User: What surface of ribosome-binding factor A from Mycoplasmatota does this nanobody cover?

Target: MSSYKKERLENQITYILNSTILTEIENPIVKLGQVTYVKLSPDFGVAKVFLDCLDRKQITKVVNAFKKTISVFKTALSKQLTIRKVPHLHFVVDMAIDNALAIDAILNEIKNENNS

Starting nanobody: QVQLQESGGGLVMTGGSLRLSCAVSGRTDSLNFVAWFRQAPGKEREFVSGMILFSGTTYSADSVKDRFTISRDKTKNTVYLQMNSLKPEDTAVYYCAASKRYLALFPRLPERYAYWGQGTQVTVSS

This is the structural model for those sequences.
């Protein structure tokens, strides 16, 4: 019934968190990161926040920096969301990006072998 | 599945204009970011312009940002690239690409995009 509302809120949270990185965060490790998407629990109490970064070797460092900066993100959400309670934020690695990178590398290798 | 189909390419004189279209069909409700890339012969695909679908915020490569504008028609699920003041170095195959993920901080990485069109040729003559 309210799947539109859940998805809209997930997209709104994603946008707010990424804007916060750009405008309110000074930590250089946090600035390496990007929120790719957010998944809300059914009761809207928890938001699983999926993270990417340019150099994937640094992804664990980036996740840890996000965790240490959580109060800035929660404050940004509380100011910009119209809901009564800000969900608890749970920062995780976006593992689907790793799978896409591996597949792309394989495909590029095949193309190079064929076009040599 | 999501399907992308480009159109609007062709031959145009230096200084001219073209508008490319990207028709987006299939399960489009989960897409978050759309971009145009281009590839000249013997070169890698390069980012041209992109858009966050939720907000309409746009990003463009420095080489084109004063000349090219990305836009969309929400009612037709179509994304456009308006190309003005075209130069011979703009000659390339132009691709539409899309992702279910927010990509605004790293929009130039083709491997972050799951969905691609077939491409449309743009040729700019002297």
């Amino acid at each position: 019934m309210s799947s539109y509302k859940k998805e809209r809120l997930e997209n709104q949270i994603t946008y707010i968190l990424n804007s916060t990185i750009l405008t309110e965060i000074e930590n250089p490790i946090v600035k390496l990161g990007q929120v790719t998407y957010v998944k809300l629990s059914p009761d809207f109490g928890v938001a699983k926040v999926f993270l990417d970064c340019l150099d994937r070797k640094q992804i664990t460092k980036v996740v840890n920096a996000f965790k240490k900066t959580i109060s800035v993100f929660k404050t940004a959400l509380s100011k910009q969301l119209t809901i009564r309670k800000v969900p608890h934020l749970h920062f995780v690695v976006d593992m689907a990006i790793d799978n896409a990178l591996a597949i792309d590398a394989i495909l590029n290798e095949i193309k190079n072998e064929n076009n040599s | 599945q999501v399907q992308l189909q480009e159109s609007g390419g062709g031959l145009v004189m230096t200084g001219g204009s073209l508008r490319l279209s990207c028709a987006v069909s299939g399960r489009t409700d989960s897409l978050n970011f759309v971009a145009w890339f281009r590839q000249a012969p013997g070169k890698e695909r390069e980012f041209v312009s992109g858009m966050i679908l939720f907000s309409g915020t746009t990003y463009s490569a420095d080489s084109v940002k004063d000349r090219f504008t990305i836009s969309r028609d929400k009612t037709k699920n179509t994304v456009y690239l308006q190309m003005n003041s075209l130069k011979p170095e703009d000659t390339a195959v132009y691709y539409c690409a899309a992702s279910k993920r927010y990509l605004a901080l790293f929009p130039r990485l083709p491997e972050r995009y799951a969905y691609w069109g077939q491409g449309t040729q743009v040729t700019v003559s002297s």

Reply: It covers the target's first helix, the strand carrying Q34 to Y37, the loop after D52 and the final helix, mostly through CDR3. Numbering is sequential along each chain, without an antibody scheme. All structures and binding outcomes here are predictions, with no measurements behind them.

User: Imagine a mutant with S55->D, Y102->N and A104->H. How does its affinity compare?

Reply: Predicted affinity is lower. In CDR3, Y102 lies against target T14, Y15, N18, Q34 and T36. The smaller asparagine keeps only T14 and a backbone hydrogen bond to T36. H104 adds contact with target N18, while D55 in CDR2 only grazes target Y15. Lost packing may outweigh the addition.

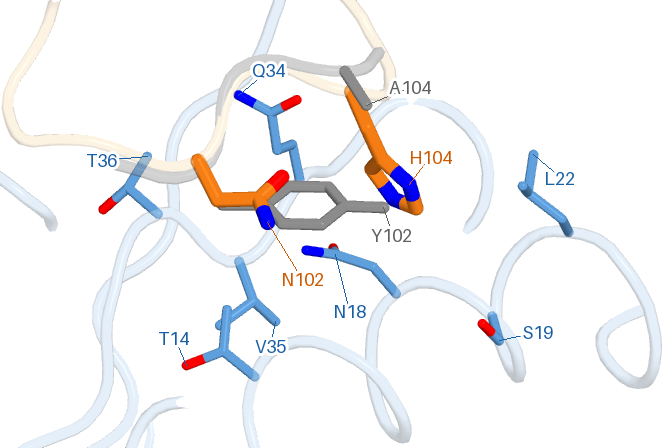
Y102->N and A104->H near target T14, N18 and Q34, with old side chains gray, new ones orange and target residues blue. The close-ups each come from a single predicted structure, whose polar contacts are dashed; the text follows the consensus of the predictions, so the two can differ.

User: Label Y102->N with A104->H, leaving S55 alone, as gain, loss or neutral.

Reply: A predicted loss, so the pair is unfavorable even without D55. N102 again gives up target Y15 and N18. H104 reaches N18, but lacks the alanine's backbone hydrogen bond to target Q34. The starting sequence remains the parent.

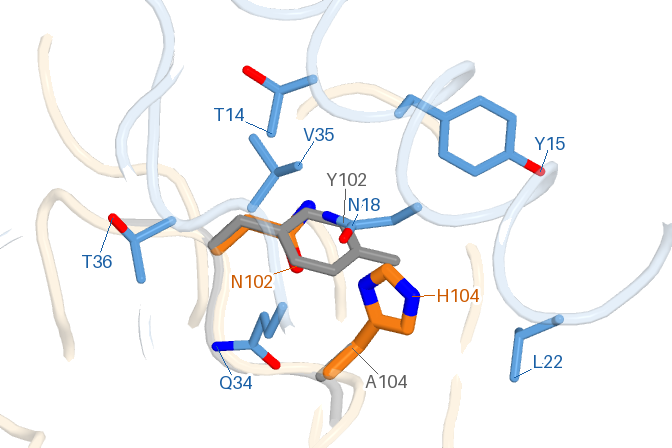
Y102->N and A104->H beside target Y15, N18 and Q34.

User: Tell me if combining D29->E, Y102->N and L105->F compromises binding.

Reply: It doesn't; modelled binding strengthens, and this becomes the parent sequence. The pose shifts, and F105 lies along target G33, Q34 and D52 to L54, whereas leucine met L22 and Q34. In CDR1, D29 sat near the like-charged target E7; E29 instead touches Y4 and forms a backbone hydrogen bond with N11. Binder R27 gains a salt bridge to E7. These gains may offset the missing tyrosine, though no single substitution can be credited.

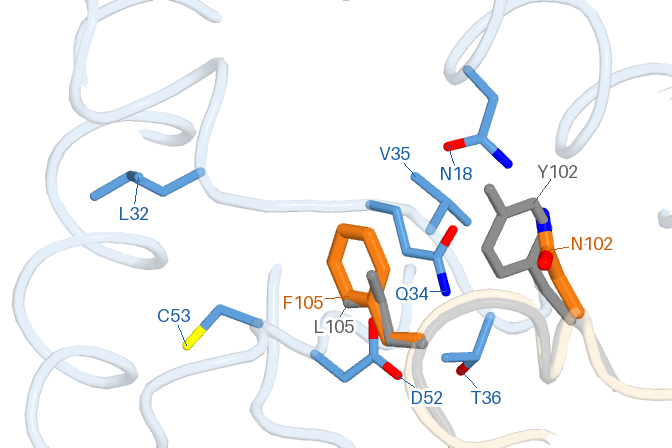
L105->F and Y102->N near target Q34, T36 and D52, with the old binder overlaid on the new pose.

User: True or false: F106->V with R112->Y boosts affinity.

Reply: False; predicted affinity falls sharply, and no reliable complex emerges. In the parent, F106 covers target C53, L54, R56 and I97, and R112 rests against target I97 and A100. Valine may be too small to replace the ring, or tyrosine may fit poorly.

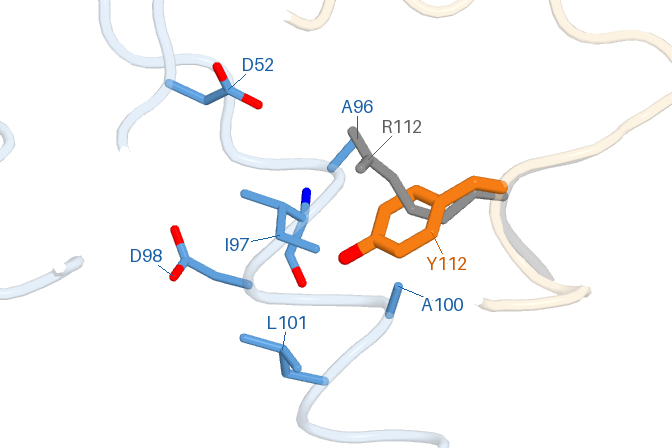
R112->Y near target I97 and A100, overlaid on the parent's pose.

User: Do R27->K and E29->P make a better or worse binder?

Reply: A worse one, by prediction. R27 hydrogen-bonds to target S3, rests on Y4 and pairs with E7, while lysine only brushes S3 and E7. P29 preserves the glutamate's contacts, which suggests the cost lies in losing arginine's reach and hydrogen bonds.

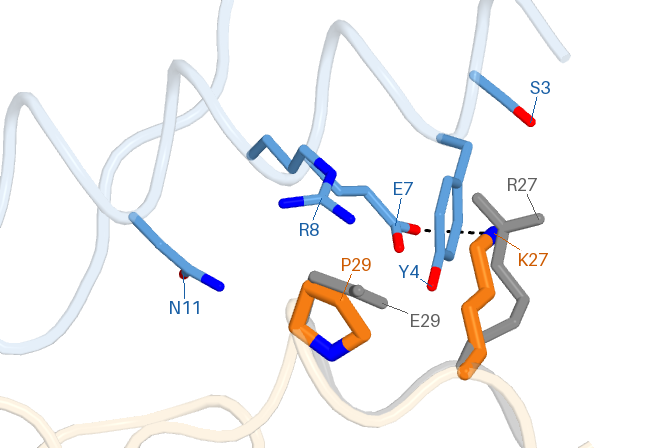
E29->P and R27->K beside target S3, Y4, E7 and N11.

User: How does affinity compare with S30->P, F54->W and F105->P?

Reply: It is predicted to be much lower, with no dependable binding position. The parent's S30 skims target E7 and N11, F54 meets target N11 and Y15, and F105 spans the target's strand and loop. Proline removes that last ring, and either proline could distort its CDR.

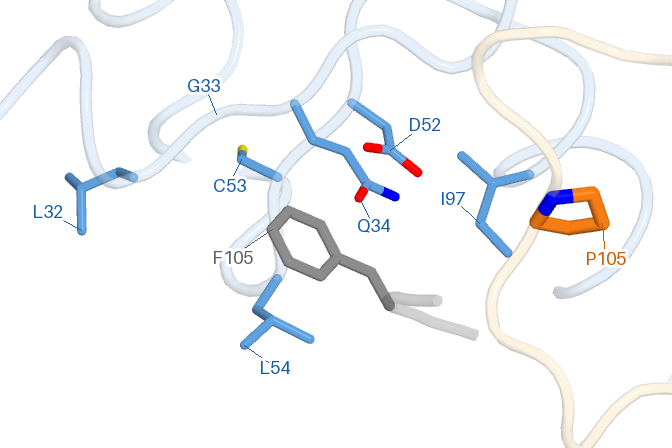
F105->P near target Q34 and D52 to L54, overlaid on the parent's pose.

User: Gain, loss or neutral for R27->T, R101->N and F105->I?

Reply: A large computed loss, leaving the placement uncertain. The parent's R27 pairs with target E7, while R101 pairs with target D94 and hydrogen-bonds to Y37. Short, neutral replacements cannot form those salt bridges, and isoleucine may not cover the surface under F105.

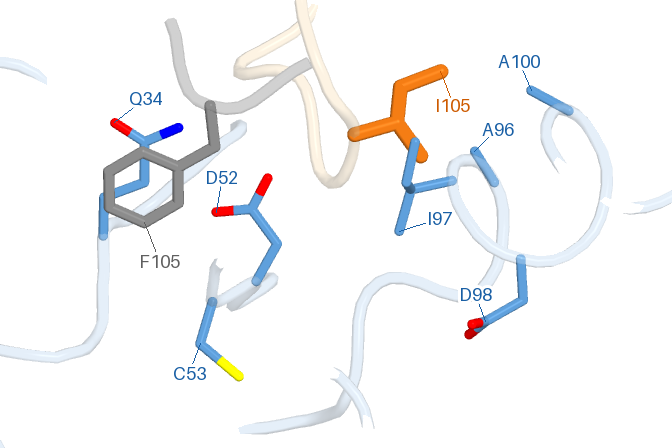
F105->I near target Q34, D52 and C53, overlaid on the parent's pose.

User: Is binding compromised by F54->W with F105->L?

Reply: No, it is expected to strengthen, and both substitutions carry forward. The pose shifts, with W54 meeting target N11 and Q12 rather than N11 and Y15. The restored L105 leaves the target loop for N18, I21 and L22, a largely hydrophobic patch suited to leucine, and makes a backbone hydrogen bond with Q34. That may compensate for binder R27 losing its salt bridge.

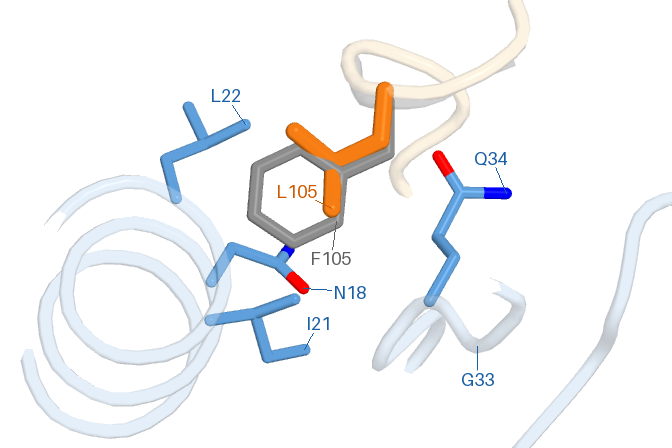
F105->L near target I21, L22 and Q34, with the old binder overlaid on the new pose.

User: True or false: R101->K, N102->K and L105->A together raise affinity.

Reply: False; computed affinity drops steeply, and the complex is unresolved. R101 lies across target T36, Y37 and I97 while pairing with D94, and N102 hydrogen-bonds to the T36 backbone. Lysine at 101 keeps the charge but lacks arginine's flat tip, and alanine probably cannot reach the patch L105 covers.

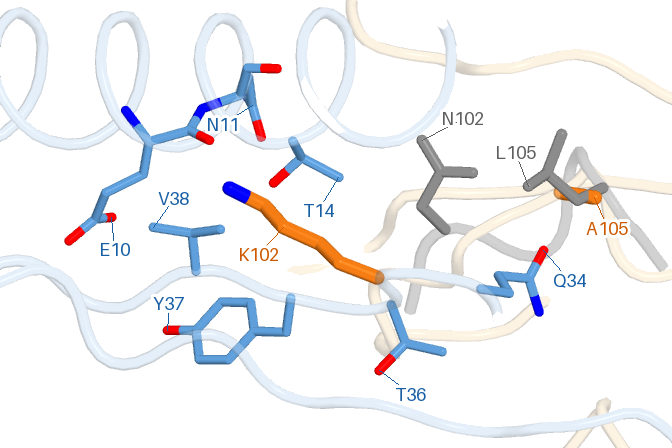
L105->A and N102->K near target T14, Q34 and T36, overlaid on the parent's pose.

User: Better or worse with W54->N, L109->A and E111->S?

Reply: Much worse in the model, which finds no convincing arrangement. The parent's W54 rests on target N11 and Q12, L109 grazes target L54, and E111 touches target L101. All three side chains shrink, plausibly removing too much contact surface.

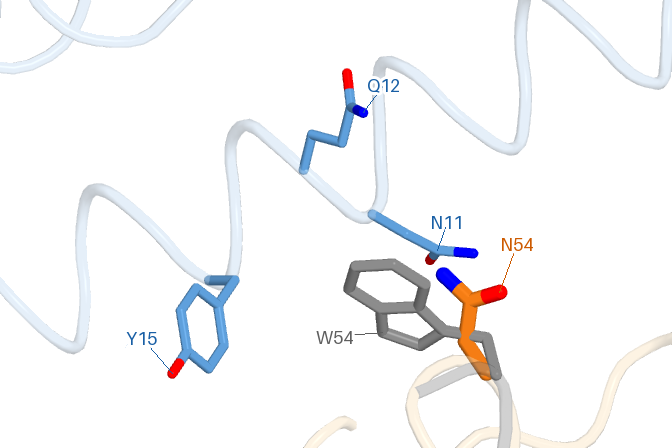
W54->N near target N11, Q12 and Y15, overlaid on the parent's pose.

User: Imagine S55->D, P107->R and V in place of arginine at 112, R112->V. What happens to affinity?

Reply: Predicted affinity is much higher, making this the parent sequence. D55 touches target Y15, where serine had no steady partner. V112 trades arginine's salt bridge to target D52 for nonpolar contact with A100. The pose shifts, binder L105 and F106 lie over the target loop, and binder R27 regains target E7. Position 107 has no stable contact before or after, so contacts don't explain its part. The gain may come from reseating CDR3 as a whole.

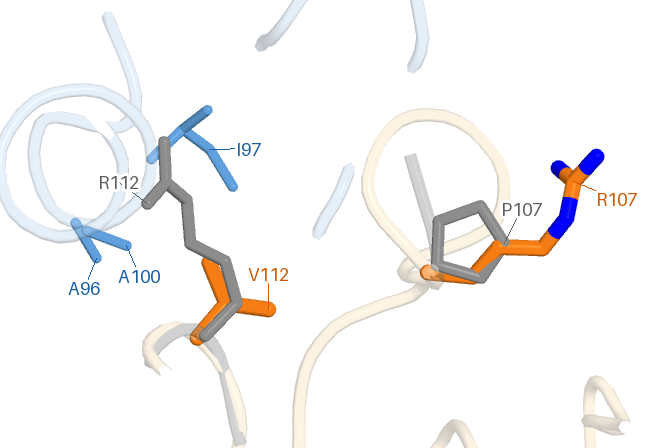
R112->V and P107->R with target A96, I97 and A100, the old binder overlaid on the new pose.

User: How would you label K100->H with R101->Y?

Reply: A large predicted loss, without a trustworthy pose. Both parent residues lean on target Y37, and R101 also bridges to D94. Tyrosine cannot supply that charge, and two rings may crowd the strand.

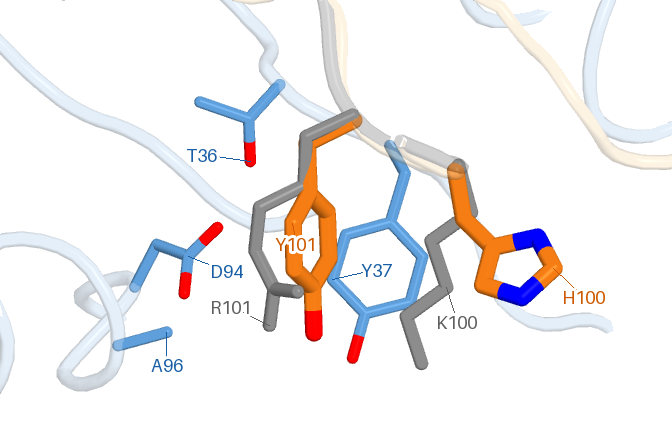
R101->Y and K100->H near target Y37 and D94, overlaid on the parent's pose.

User: Does L103->N with V112->F compromise binding?

Reply: Yes, severely in the prediction, and docking is uncertain. L103 only brushes target I97, and V112 sits against target A100. Phenylalanine may be too bulky there, or leucine may support the shape of CDR3; these light contacts don't settle it.

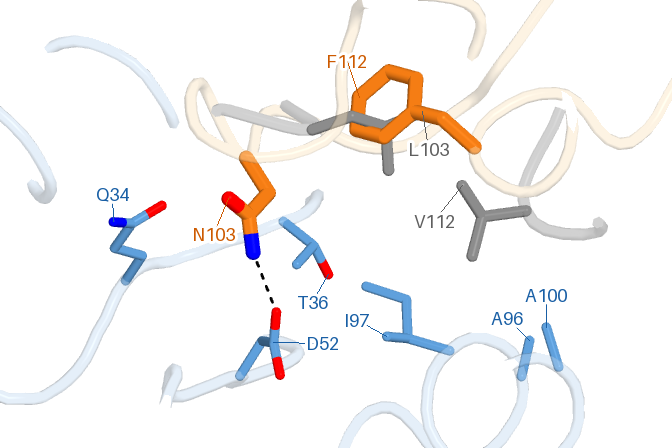
L103->N and V112->F near target I97 and A100.

User: True or false: L105->H, F106->I and L109->W improve affinity.

Reply: False; modelled affinity goes far down. H105 adds hydrogen bonds to target Q34 and D52 but loses C53. F106 covered target D52 to L54, R56, I97 and L101, of which isoleucine keeps only I97. W109 retains target L101 but loses the leucine's contacts with A100 and D104. The new polar bonds apparently cannot replace that packing.

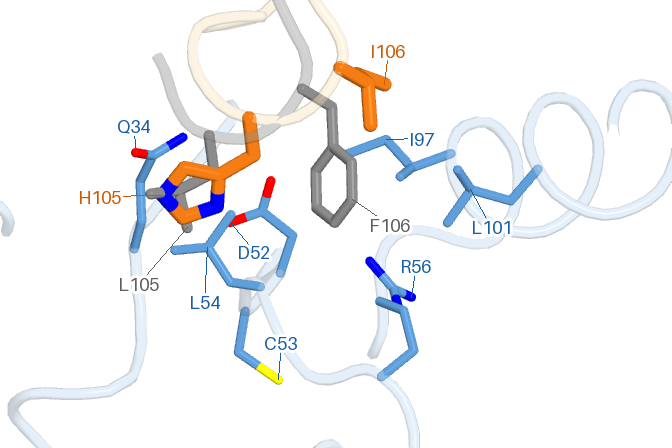
L105->H and F106->I near target Q34, D52, L54 and I97.

User: Do R101->Y, L105->I and F106->I give a better or worse binder?

Reply: A far worse one is predicted, with no well-defined complex. The parent's salt bridge from R101 to target D94 becomes impossible. Isoleucine, branching close to the backbone, may also fit the target loop less well than L105 and F106 do.

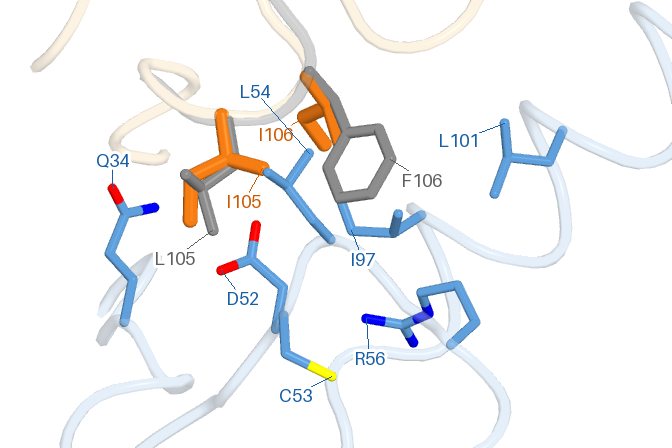
F106->I and L105->I near target D52, L54 and I97, overlaid on the parent's pose.

User: Which design comes out best?

Reply: The one carrying D29->E, F54->W, S55->D, Y102->N, P107->R and R112->V. Its predicted binding is far better than the starting nanobody's, with a confidently modelled interface.

Final nanobody: QVQLQESGGGLVMTGGSLRLSCAVSGRTESLNFVAWFRQAPGKEREFVSGMILWDGTTYSADSVKDRFTISRDKTKNTVYLQMNSLKPEDTAVYYCAASKRNLALFRRLPEVYAYWGQGTQVTVSS

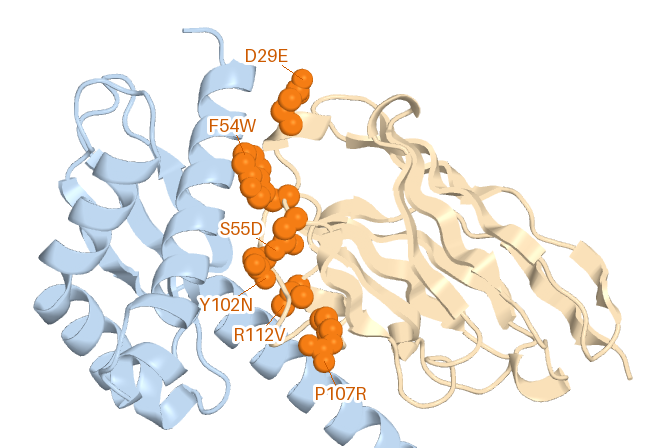
The final complex, with the target pale blue, the binder pale orange and side chains differing from the start as orange spheres.

User: What does this target want from a binder?

Reply: The predictions favor a CDR3 that combines polar anchors with broad hydrophobic packing. Binder R101 pairs with target D94 beside Y37, and position 102 bonds backbone to backbone with target T36, which asparagine manages as well as tyrosine. Leucine at 105 and phenylalanine at 106 cover the loop after target D52, while leucine at 109 and a small valine at 112 meet the final helix. Along the target's first helix, they favor binder R27 opposite E7, glutamate at 29 by Y4, and an aromatic residue at 54 over N11.

They disfavor replacing binder R101, shrinking F106 or W54, putting an aromatic ring at 112, or using proline, alanine, isoleucine or histidine at 105. Every mutant combines substitutions, so these preferences are inferences that depend on the surrounding sequence.